The target is a DUF406 family protein from Ruminobacter.

Target sequence: MADDILKDCGDECGCTMEIGTVINDNDCVFECELTGDRASVEGTFGRYAEEAKKVCESAAVTSEDSQSDGILTKKVRIEFSCTAENIIFQLRAKSL

Starting binder sequence: SSAERKAALIKKAKKLLQELRKQNPGPNFSDGMIKMFYDELEKISPEDIEELIDDLKEKYGAKS

A model of the two together, with the target as the first chain:
């Protein structure tokens, strides 16, 4: 598993970790669900979206809202350009 | 002390990142990404640095 990924990185490369994932884009994608009142959910989402753009200017930030019994759930999906951006984002997100 | 432990972990993480960059030429370890990793190392806790080291090894490195 690990050694073949490193070898495949020649100049055609492909040298990313894409071989080690289910569809290879999962490692570039951050997903979470924010649940609570609207002010809290939108505040946290705003901080996540702002930070994602600082990490990756071209990051694709999307969300889908659902509501049950007055509780808002926002399903957040942030697609970065590479796995390392996702790792950086997640480190930063711990304090947002 | 905690500061000395963090400094040692940062040094270990930076060494790992340079090794991974040599093994993984591409966007994951570009100059910009390395700078971002280095900046985070100064901000996060020693425990988070240990977790980052383990995560990088799992995702990009083989254990020898």
């Amino acid at each position: 598993m690990a050694d073949d990924i490193l070898k495949d990185c020649g100049d055609e490369c492909g040298c990313t970790m894409e071989i080690g994932t289910v569809i290879n884009d999962n490692d570039c994608v951050f997903e979470c669900e924010l649940t609570g009142d609207r002010a809290s959910v939108e505040g946290t989402f705003g901080r996540y979206a702002e930070e994602a753009k600082k990490v990756c200017e071209s990051a694709a930030v999307t969300s889908e809202d659902s509501q049950s019994d007055g509780i808002l759930t926002k399903k957040v999906r942030i697609e970065f350009s590479c796995t390392a951006e996702n790792i950086i984002f997640q480190l930063r997100a711990k304090s947002l | 002390s905690s500061a000395e432990r963090k400094a040692a972990l940062i040094k270990k993480a930076k060494k790992l990142l340079q090794e991974l960059r040599k093994q993984n030429p591409g966007p994951n370890f570009s100059d910009g990404m390395i700078k971002m990793f280095y900046d985070e190392l100064e901000k996060i806790s020693p425990e988070d640095i240990e977790e980052l080291i383990d995560d990088l090894k799992e995702k990009y490195g083989a254990k020898s």

All structures and binding effects described here are computed predictions, not laboratory measurements.

## Round 1: Glu40

Does Glu40→Arg strengthen the binder's hold on the target? No, predicted binding gets far weaker. Glu40, on the binder's second helix, lies against target Arg92 and forms a salt bridge with it. The variant has no reliable bound position, plausibly because two positive charges now face each other. The starting design remains the current lead.

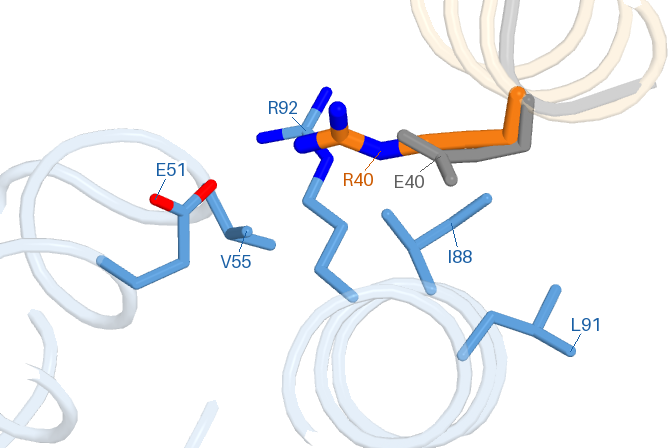
Glu40→Arg is overlaid on the earlier pose, with the old side chain gray, the new one orange, and target residues including Ile88 and Arg92 blue. Dashes in these pictures mark polar contacts in a single prediction; a bond that most other predictions lack is treated as absent in the text.

## Round 2: Gly32

Does Gly32→Arg weaken or strengthen binding? It strengthens predicted binding. Glycine at this second-helix position makes no lasting contact, whereas arginine forms a salt bridge with target Glu85 and a hydrogen bond to the backbone of target Val55. The binder shifts, and its Asn28 leaves target Cys82, but the new polar links appear to outweigh that loss. This variant becomes the current lead.

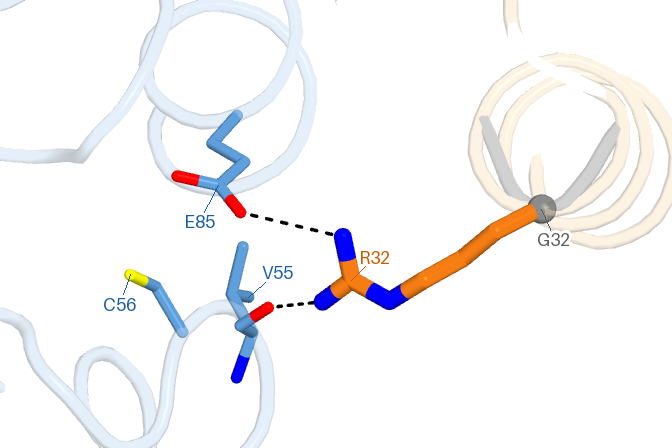
Gly32→Arg is shown with target Val55, Cys56 and Glu85.

## Round 3: Lys22, Asp55 and Glu58

Is binding diminished in the variant with Lys22→Arg, Asp55→Thr and Glu58→Ala? No, it is predicted to be enhanced, and all three substitutions carry forward. Binder positions 22, on the first helix, and 58, on the third, have no consistent target contact before or after. Position 55, also on the third helix, only grazes target Ile87 either way. The contacts do not explain the gain, and no single substitution can take the credit.

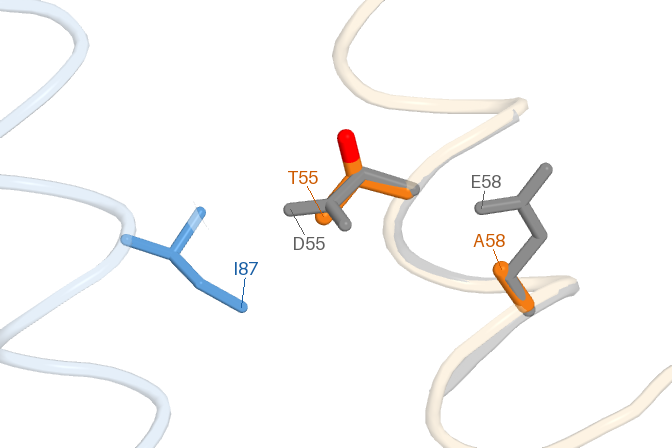
Asp55→Thr and Glu58→Ala are shown with target Ile87.

## Round 4: Pro27, Phe37 and Glu40

Would Pro27→Tyr, Phe37→His and Glu40→Trp together be a step backward? Yes, modelled binding worsens sharply. In the current lead, the loop residue Pro27 rests on target Cys82, Phe37 covers target Ala84 and Ile88, and Glu40 touches target Ile88 while pairing with Arg92. The variant cannot be placed with confidence. It changes a rigid loop residue, a hydrophobic ring and a charge at once, so the blame cannot be divided.

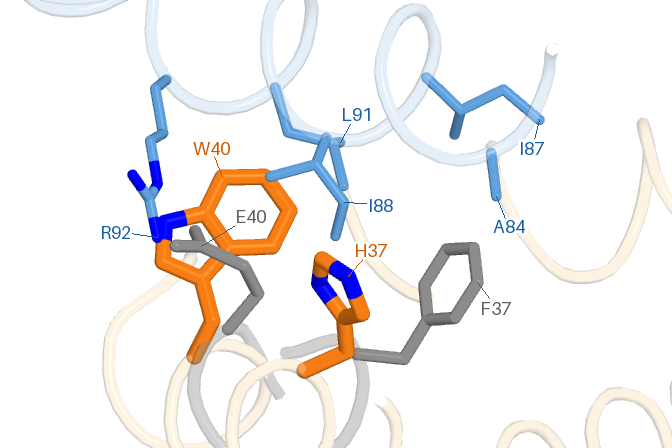
Glu40→Trp and Phe37→His are overlaid on the earlier pose near target Ala84, Ile88 and Arg92.

## Round 5: Tyr60

Does Tyr60→Leu tighten the binder's grip? No, computed binding is much weaker. Tyr60, on the third helix, brushes target Thr83 and Ala84, while leucine keeps no regular contact. The binder's loop also rearranges: Pro27 leaves target Cys82, and Asn28 loses its hydrogen bonds to the backbone of target Thr83 and Ala84. New contacts from Asn28 to target Cys82 and Phe29 to target Ala84 apparently fail to compensate. An aromatic ring here may help keep the loop seated.

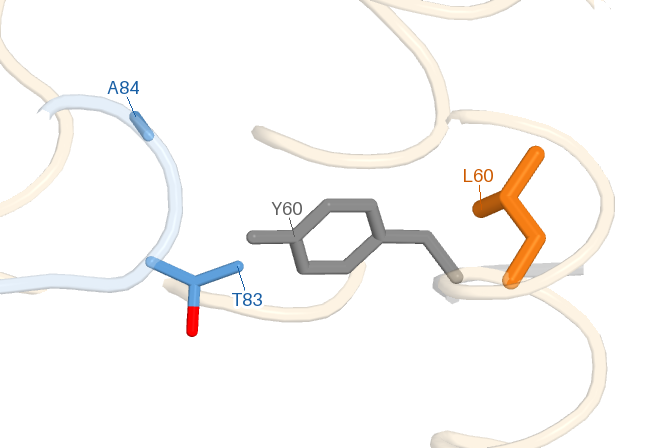
Tyr60→Leu is shown with target Thr83 and Ala84.

## Round 6: Met33

Does Met33→Tyr weaken or strengthen binding? It greatly weakens it in the prediction. Met33, on the second helix, sits against target Cys82, Ala84 and Glu85. Tyrosine keeps those contacts and adds a hydrogen bond to Glu85, and binder Lys43 no longer lies near the like charge of target Arg92. However, binder Pro27 loses target Cys82 and binder Glu40 loses target Ile88, suggesting that the stiff ring disturbs a fit that flexible methionine allows.

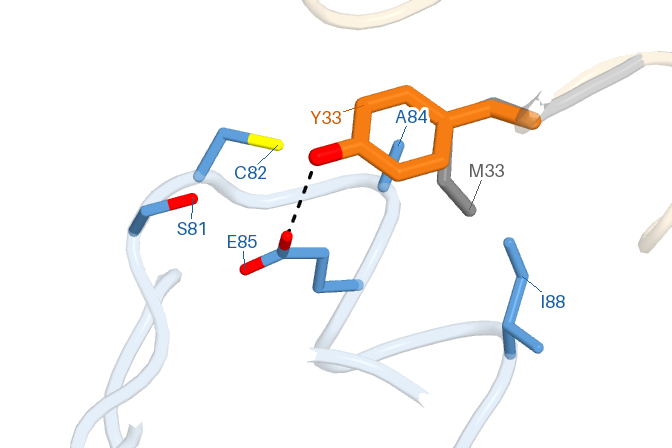
Met33→Tyr is shown with target Cys82, Ala84 and Glu85.

## Round 7: Glu40

Is binding diminished in the Glu40→Asn variant? Yes, it is predicted to fall steeply. Asparagine still touches target Arg92, but the shorter, neutral side chain loses both the salt bridge and the contact with target Ile88. Together with the arginine result, this suggests that the position needs glutamate's charge, its reach or both.

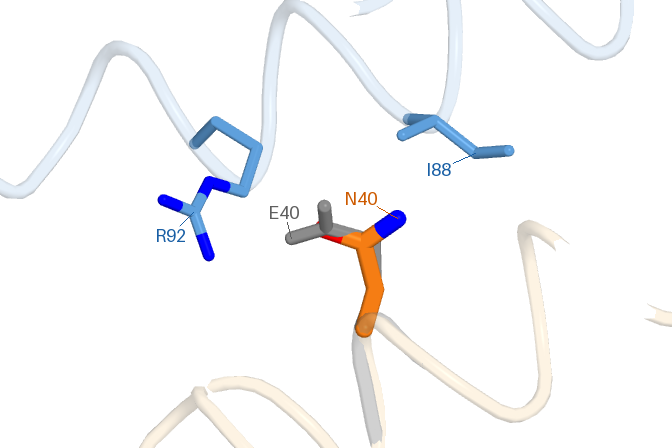
Glu40→Asn is shown with target Ile88 and Arg92.

## Round 8: Phe37

Would Phe37→Met set this binder back? Yes, expected binding is far worse. Methionine meets target Ala84 and Ile88 from the second helix just as phenylalanine does, and binder Met33 even gains a contact with Ile88. The contacts alone do not account for the loss, though a flat ring may cover this hydrophobic patch better than a flexible chain.

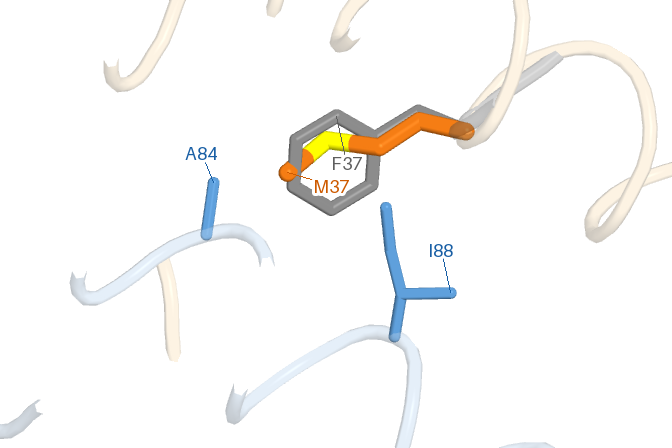
Phe37→Met is shown with target Ala84 and Ile88.

## Round 9: Arg32

Does Arg32→Glu strengthen the hold on the target? No, predicted binding becomes much weaker. The salt bridge to target Glu85 and the hydrogen bond to target Val55 both vanish, and binder Met33 slips off target Cys82. Glutamate cannot donate that hydrogen bond and is probably repelled by Glu85, so the current lead keeps arginine.

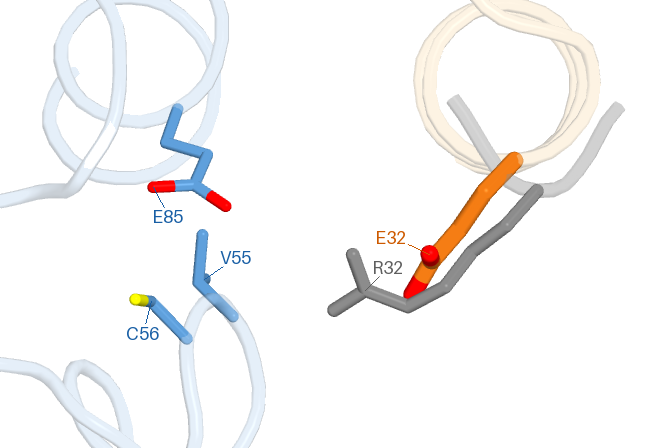
Arg32→Glu is shown with target Val55, Cys56 and Glu85.

## Round 10: Pro27

Does Pro27→Trp weaken or strengthen binding? It severely weakens modelled binding. Proline nestles against target Cys82, whereas the tryptophan variant yields no dependable complex. Proline's constrained backbone may shape the binder's loop, and tryptophan may also be too bulky for the site.

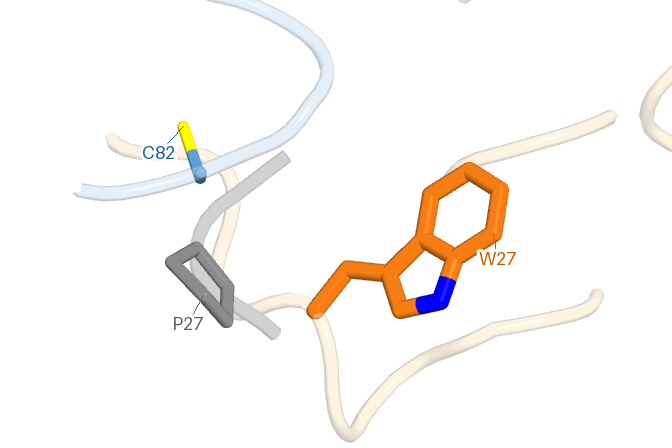
Pro27→Trp is overlaid on the earlier pose beside target Cys82.

## Round 11: Phe37

Is binding diminished with Phe37→Trp? Yes, the computed loss is large. Tryptophan retains target Ala84 and Ile88 and also reaches Ile87, but touching more residues need not mean fitting better. Since methionine also fares badly, the patch seems to prefer phenylalanine's particular size and shape.

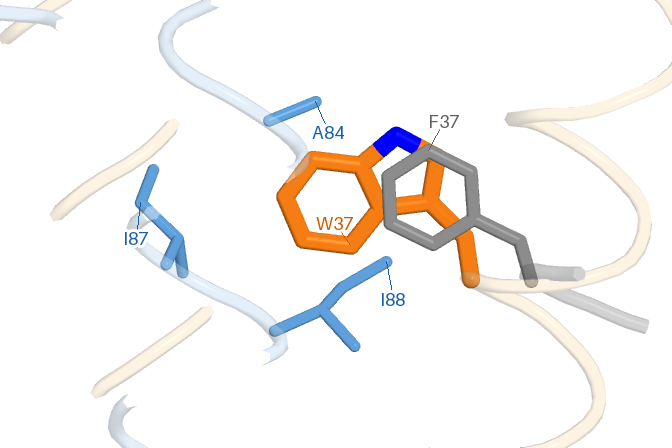
Phe37→Trp is shown with target Ala84, Ile87 and Ile88.

## Round 12: Tyr60

Would Tyr60→Phe be a step backward? No, it is a predicted step forward, and it joins the current lead. Where tyrosine only skims target Thr83 and Ala84, phenylalanine settles against Thr83. Binder Met33 loses target Cys82, while binder Lys43 is no longer close to the positive target Arg92. Removing the hydroxyl may let the ring sit more snugly while preserving the aromatic surface that leucine lacks.

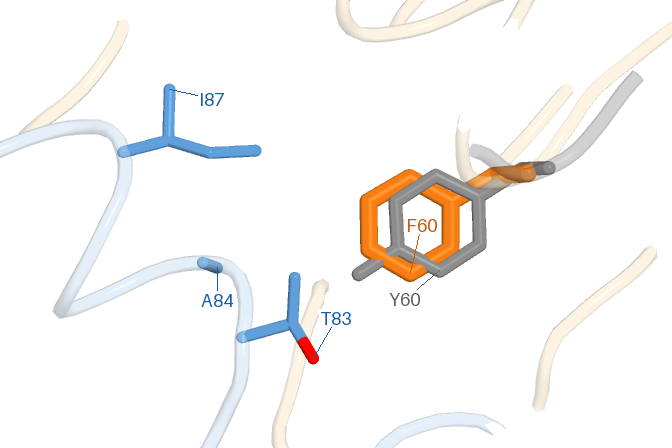
Tyr60→Phe is shown with target Thr83, Ala84 and Ile87.

## Round 13: Asn28

Does Asn28→Asp strengthen the binder's hold? No, predicted binding stays roughly where it was. In the binder's loop, aspartate preserves the contact with target Ala84 and the hydrogen bonds to the backbone of Thr83 and Ala84, and it also touches target Cys82 as the pose shifts. Either short hydrogen-bond acceptor seems to serve. The current lead keeps asparagine.

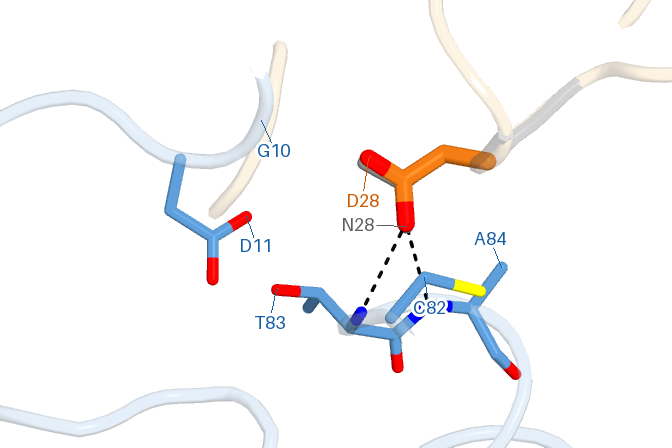
Asn28→Asp is shown with target Cys82, Thr83 and Ala84.

## Round 14: Phe37, Ile44 and Glu51

Do Phe37→Pro, Ile44→Val and Glu51→Asp weaken or strengthen binding? They drastically weaken computed binding. In the current lead, Phe37 covers target Ala84 and Ile88, the loop residue Ile44 meets target Leu91, and Glu51 on the third helix forms a salt bridge with target Lys94. No trustworthy bound arrangement emerges for the variant. Proline could distort the second helix and the shorter side chains could miss their partners, but these effects are not separated.

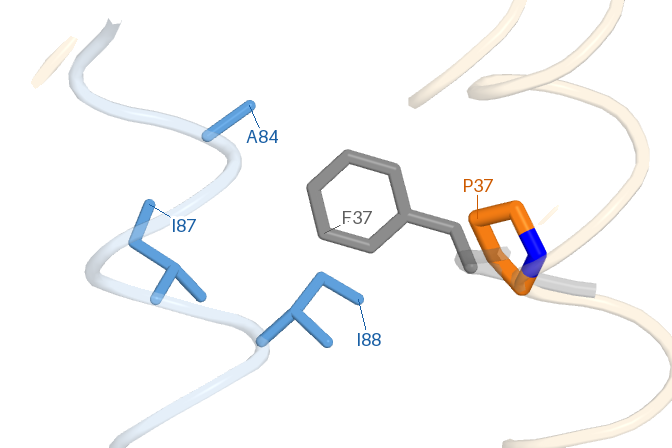
Phe37→Pro is overlaid on the earlier pose near target Ala84, Ile87 and Ile88.

## Round 15: Lys12

Is binding diminished in the Lys12→Arg variant? No, it is expected to stay about level. The pose shifts, but neither side chain engages the target from this first-helix position, and the positive charge is conserved. The current lead retains lysine.

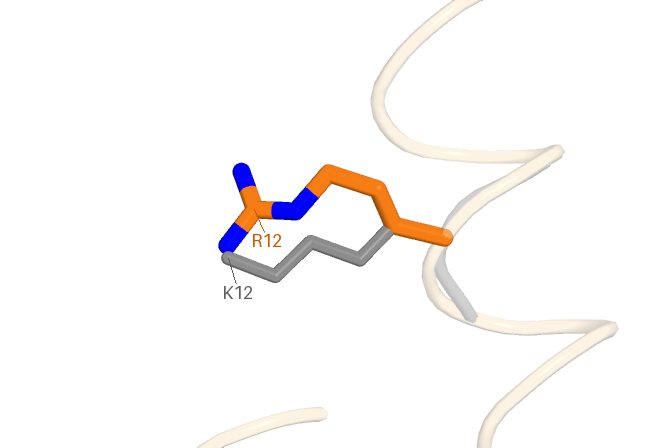
Lys12→Arg is shown with no target residue close enough to draw.

## Round 16: Ala58

Would Ala58→Glu be a step backward? No, the prediction is more like standing still, and alanine stays. Neither residue holds a contact with the target. Because this reverses one substitution from round 3 at no clear cost, that earlier gain more likely involves binder Arg22, Thr55 or both.

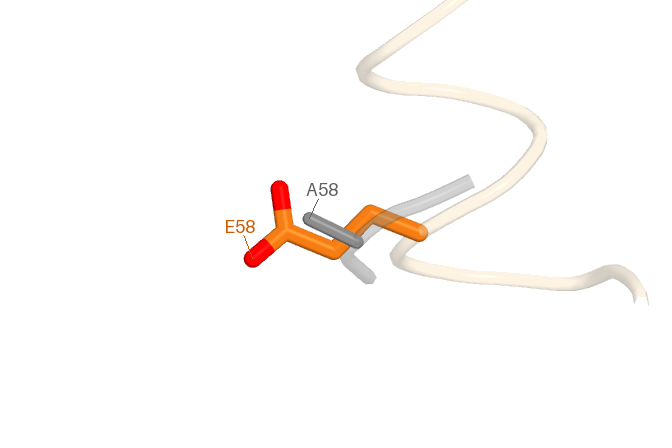
Ala58→Glu is shown with no target residue in drawing range.

## Round 17: Leu56

Does Leu56→Phe improve the binder's grip? No, modelled binding gets weaker. Leucine on the third helix only just reaches target Ile87, while phenylalanine presses against it and the pose shifts. The extra bulk may push the binder out of a better overall fit.

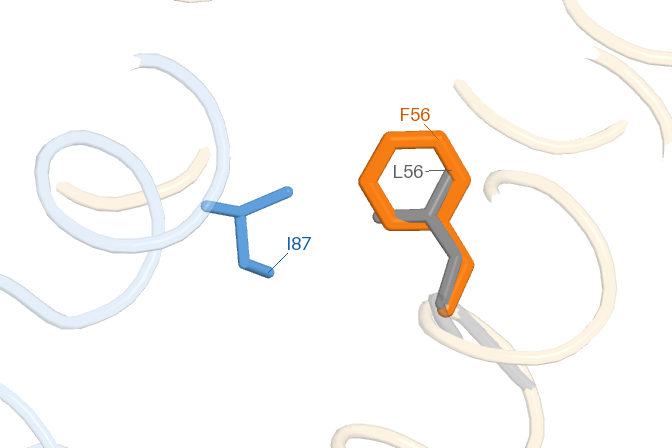
Leu56→Phe is shown with target Ile87.

## Round 18: Asn28, Met33 and Glu40

Do Asn28→Ile, Met33→Asn and Glu40→Tyr weaken or strengthen binding? They weaken predicted binding by a wide margin, and the binder's placement becomes uncertain. The replaced side chains respectively hydrogen-bond to the target backbone, cover target Ala84 and Glu85, and pair with target Arg92. Each replacement seems poorly suited to that job, though their individual costs are unknown.

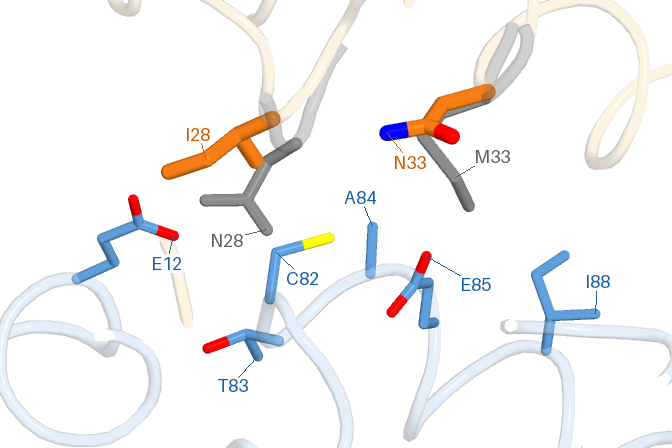
Asn28→Ile and Met33→Asn are overlaid on the earlier pose near target Thr83, Ala84 and Glu85.

## Round 19: Asn28

Is binding diminished with Asn28→Tyr? Yes, computed binding drops heavily. Tyrosine touches target Cys82 but loses the contact with Ala84 and the backbone hydrogen bonds to Thr83 and Ala84. The binder shifts, and its Pro27 leaves target Cys82. Since aspartate is tolerated, this site probably needs a compact hydrogen-bond acceptor.

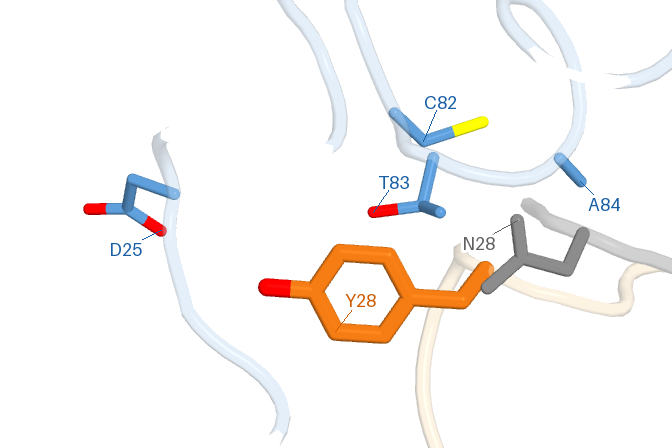
Asn28→Tyr is shown with target Cys82, Thr83 and Ala84.

## What does this target want from a binder?

The best design overall is the one from round 12, carrying Lys22→Arg, Gly32→Arg, Asp55→Thr, Glu58→Ala and Tyr60→Phe. It is predicted to bind far better than the start, with a confidently modelled interface.

Final binder sequence: SSAERKAALIKKAKKLLQELRRQNPGPNFSDRMIKMFYDELEKISPEDIEELIDTLKAKFGAKS

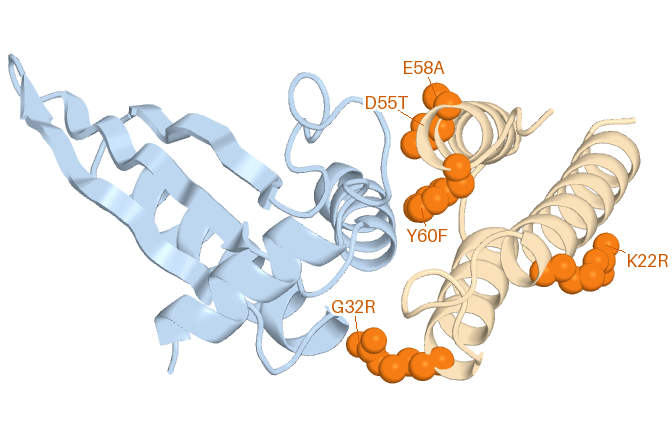
The final complex shows the target in pale blue and the binder in pale orange, with side chains that differ from the start as orange spheres.

The predictions favor a closely fitted hydrophobic center against the target helix bearing Ala84, Ile87, Ile88 and Leu91. On the binder, that means phenylalanine at 37, flexible methionine at 33, leucine over phenylalanine at 56, and phenylalanine at 60 beside target Thr83. In the binder's loop, they favor proline at 27 and asparagine or aspartate at 28 to bond with the target backbone.

Around that center, they favor long, complementary charges: binder Arg32 for target Glu85, and binder Glu40 for target Arg92. Other modelled contacts are not tested individually. Binder Asp48 and Glu51 pair with target Lys94, and binder Lys59 with target Asp27. Binder Met36 lies against target Val55 and Ile88, binder Ile44 and Leu52 against target Leu91, and binder Thr55 against target Ile87.

The predictions argue against removing or reversing the charges at binder positions 32 and 40, giving up the rings at 37 and 60, and placing larger aromatic side chains at 27, 28, 33, 37 or 56, even when they add a contact.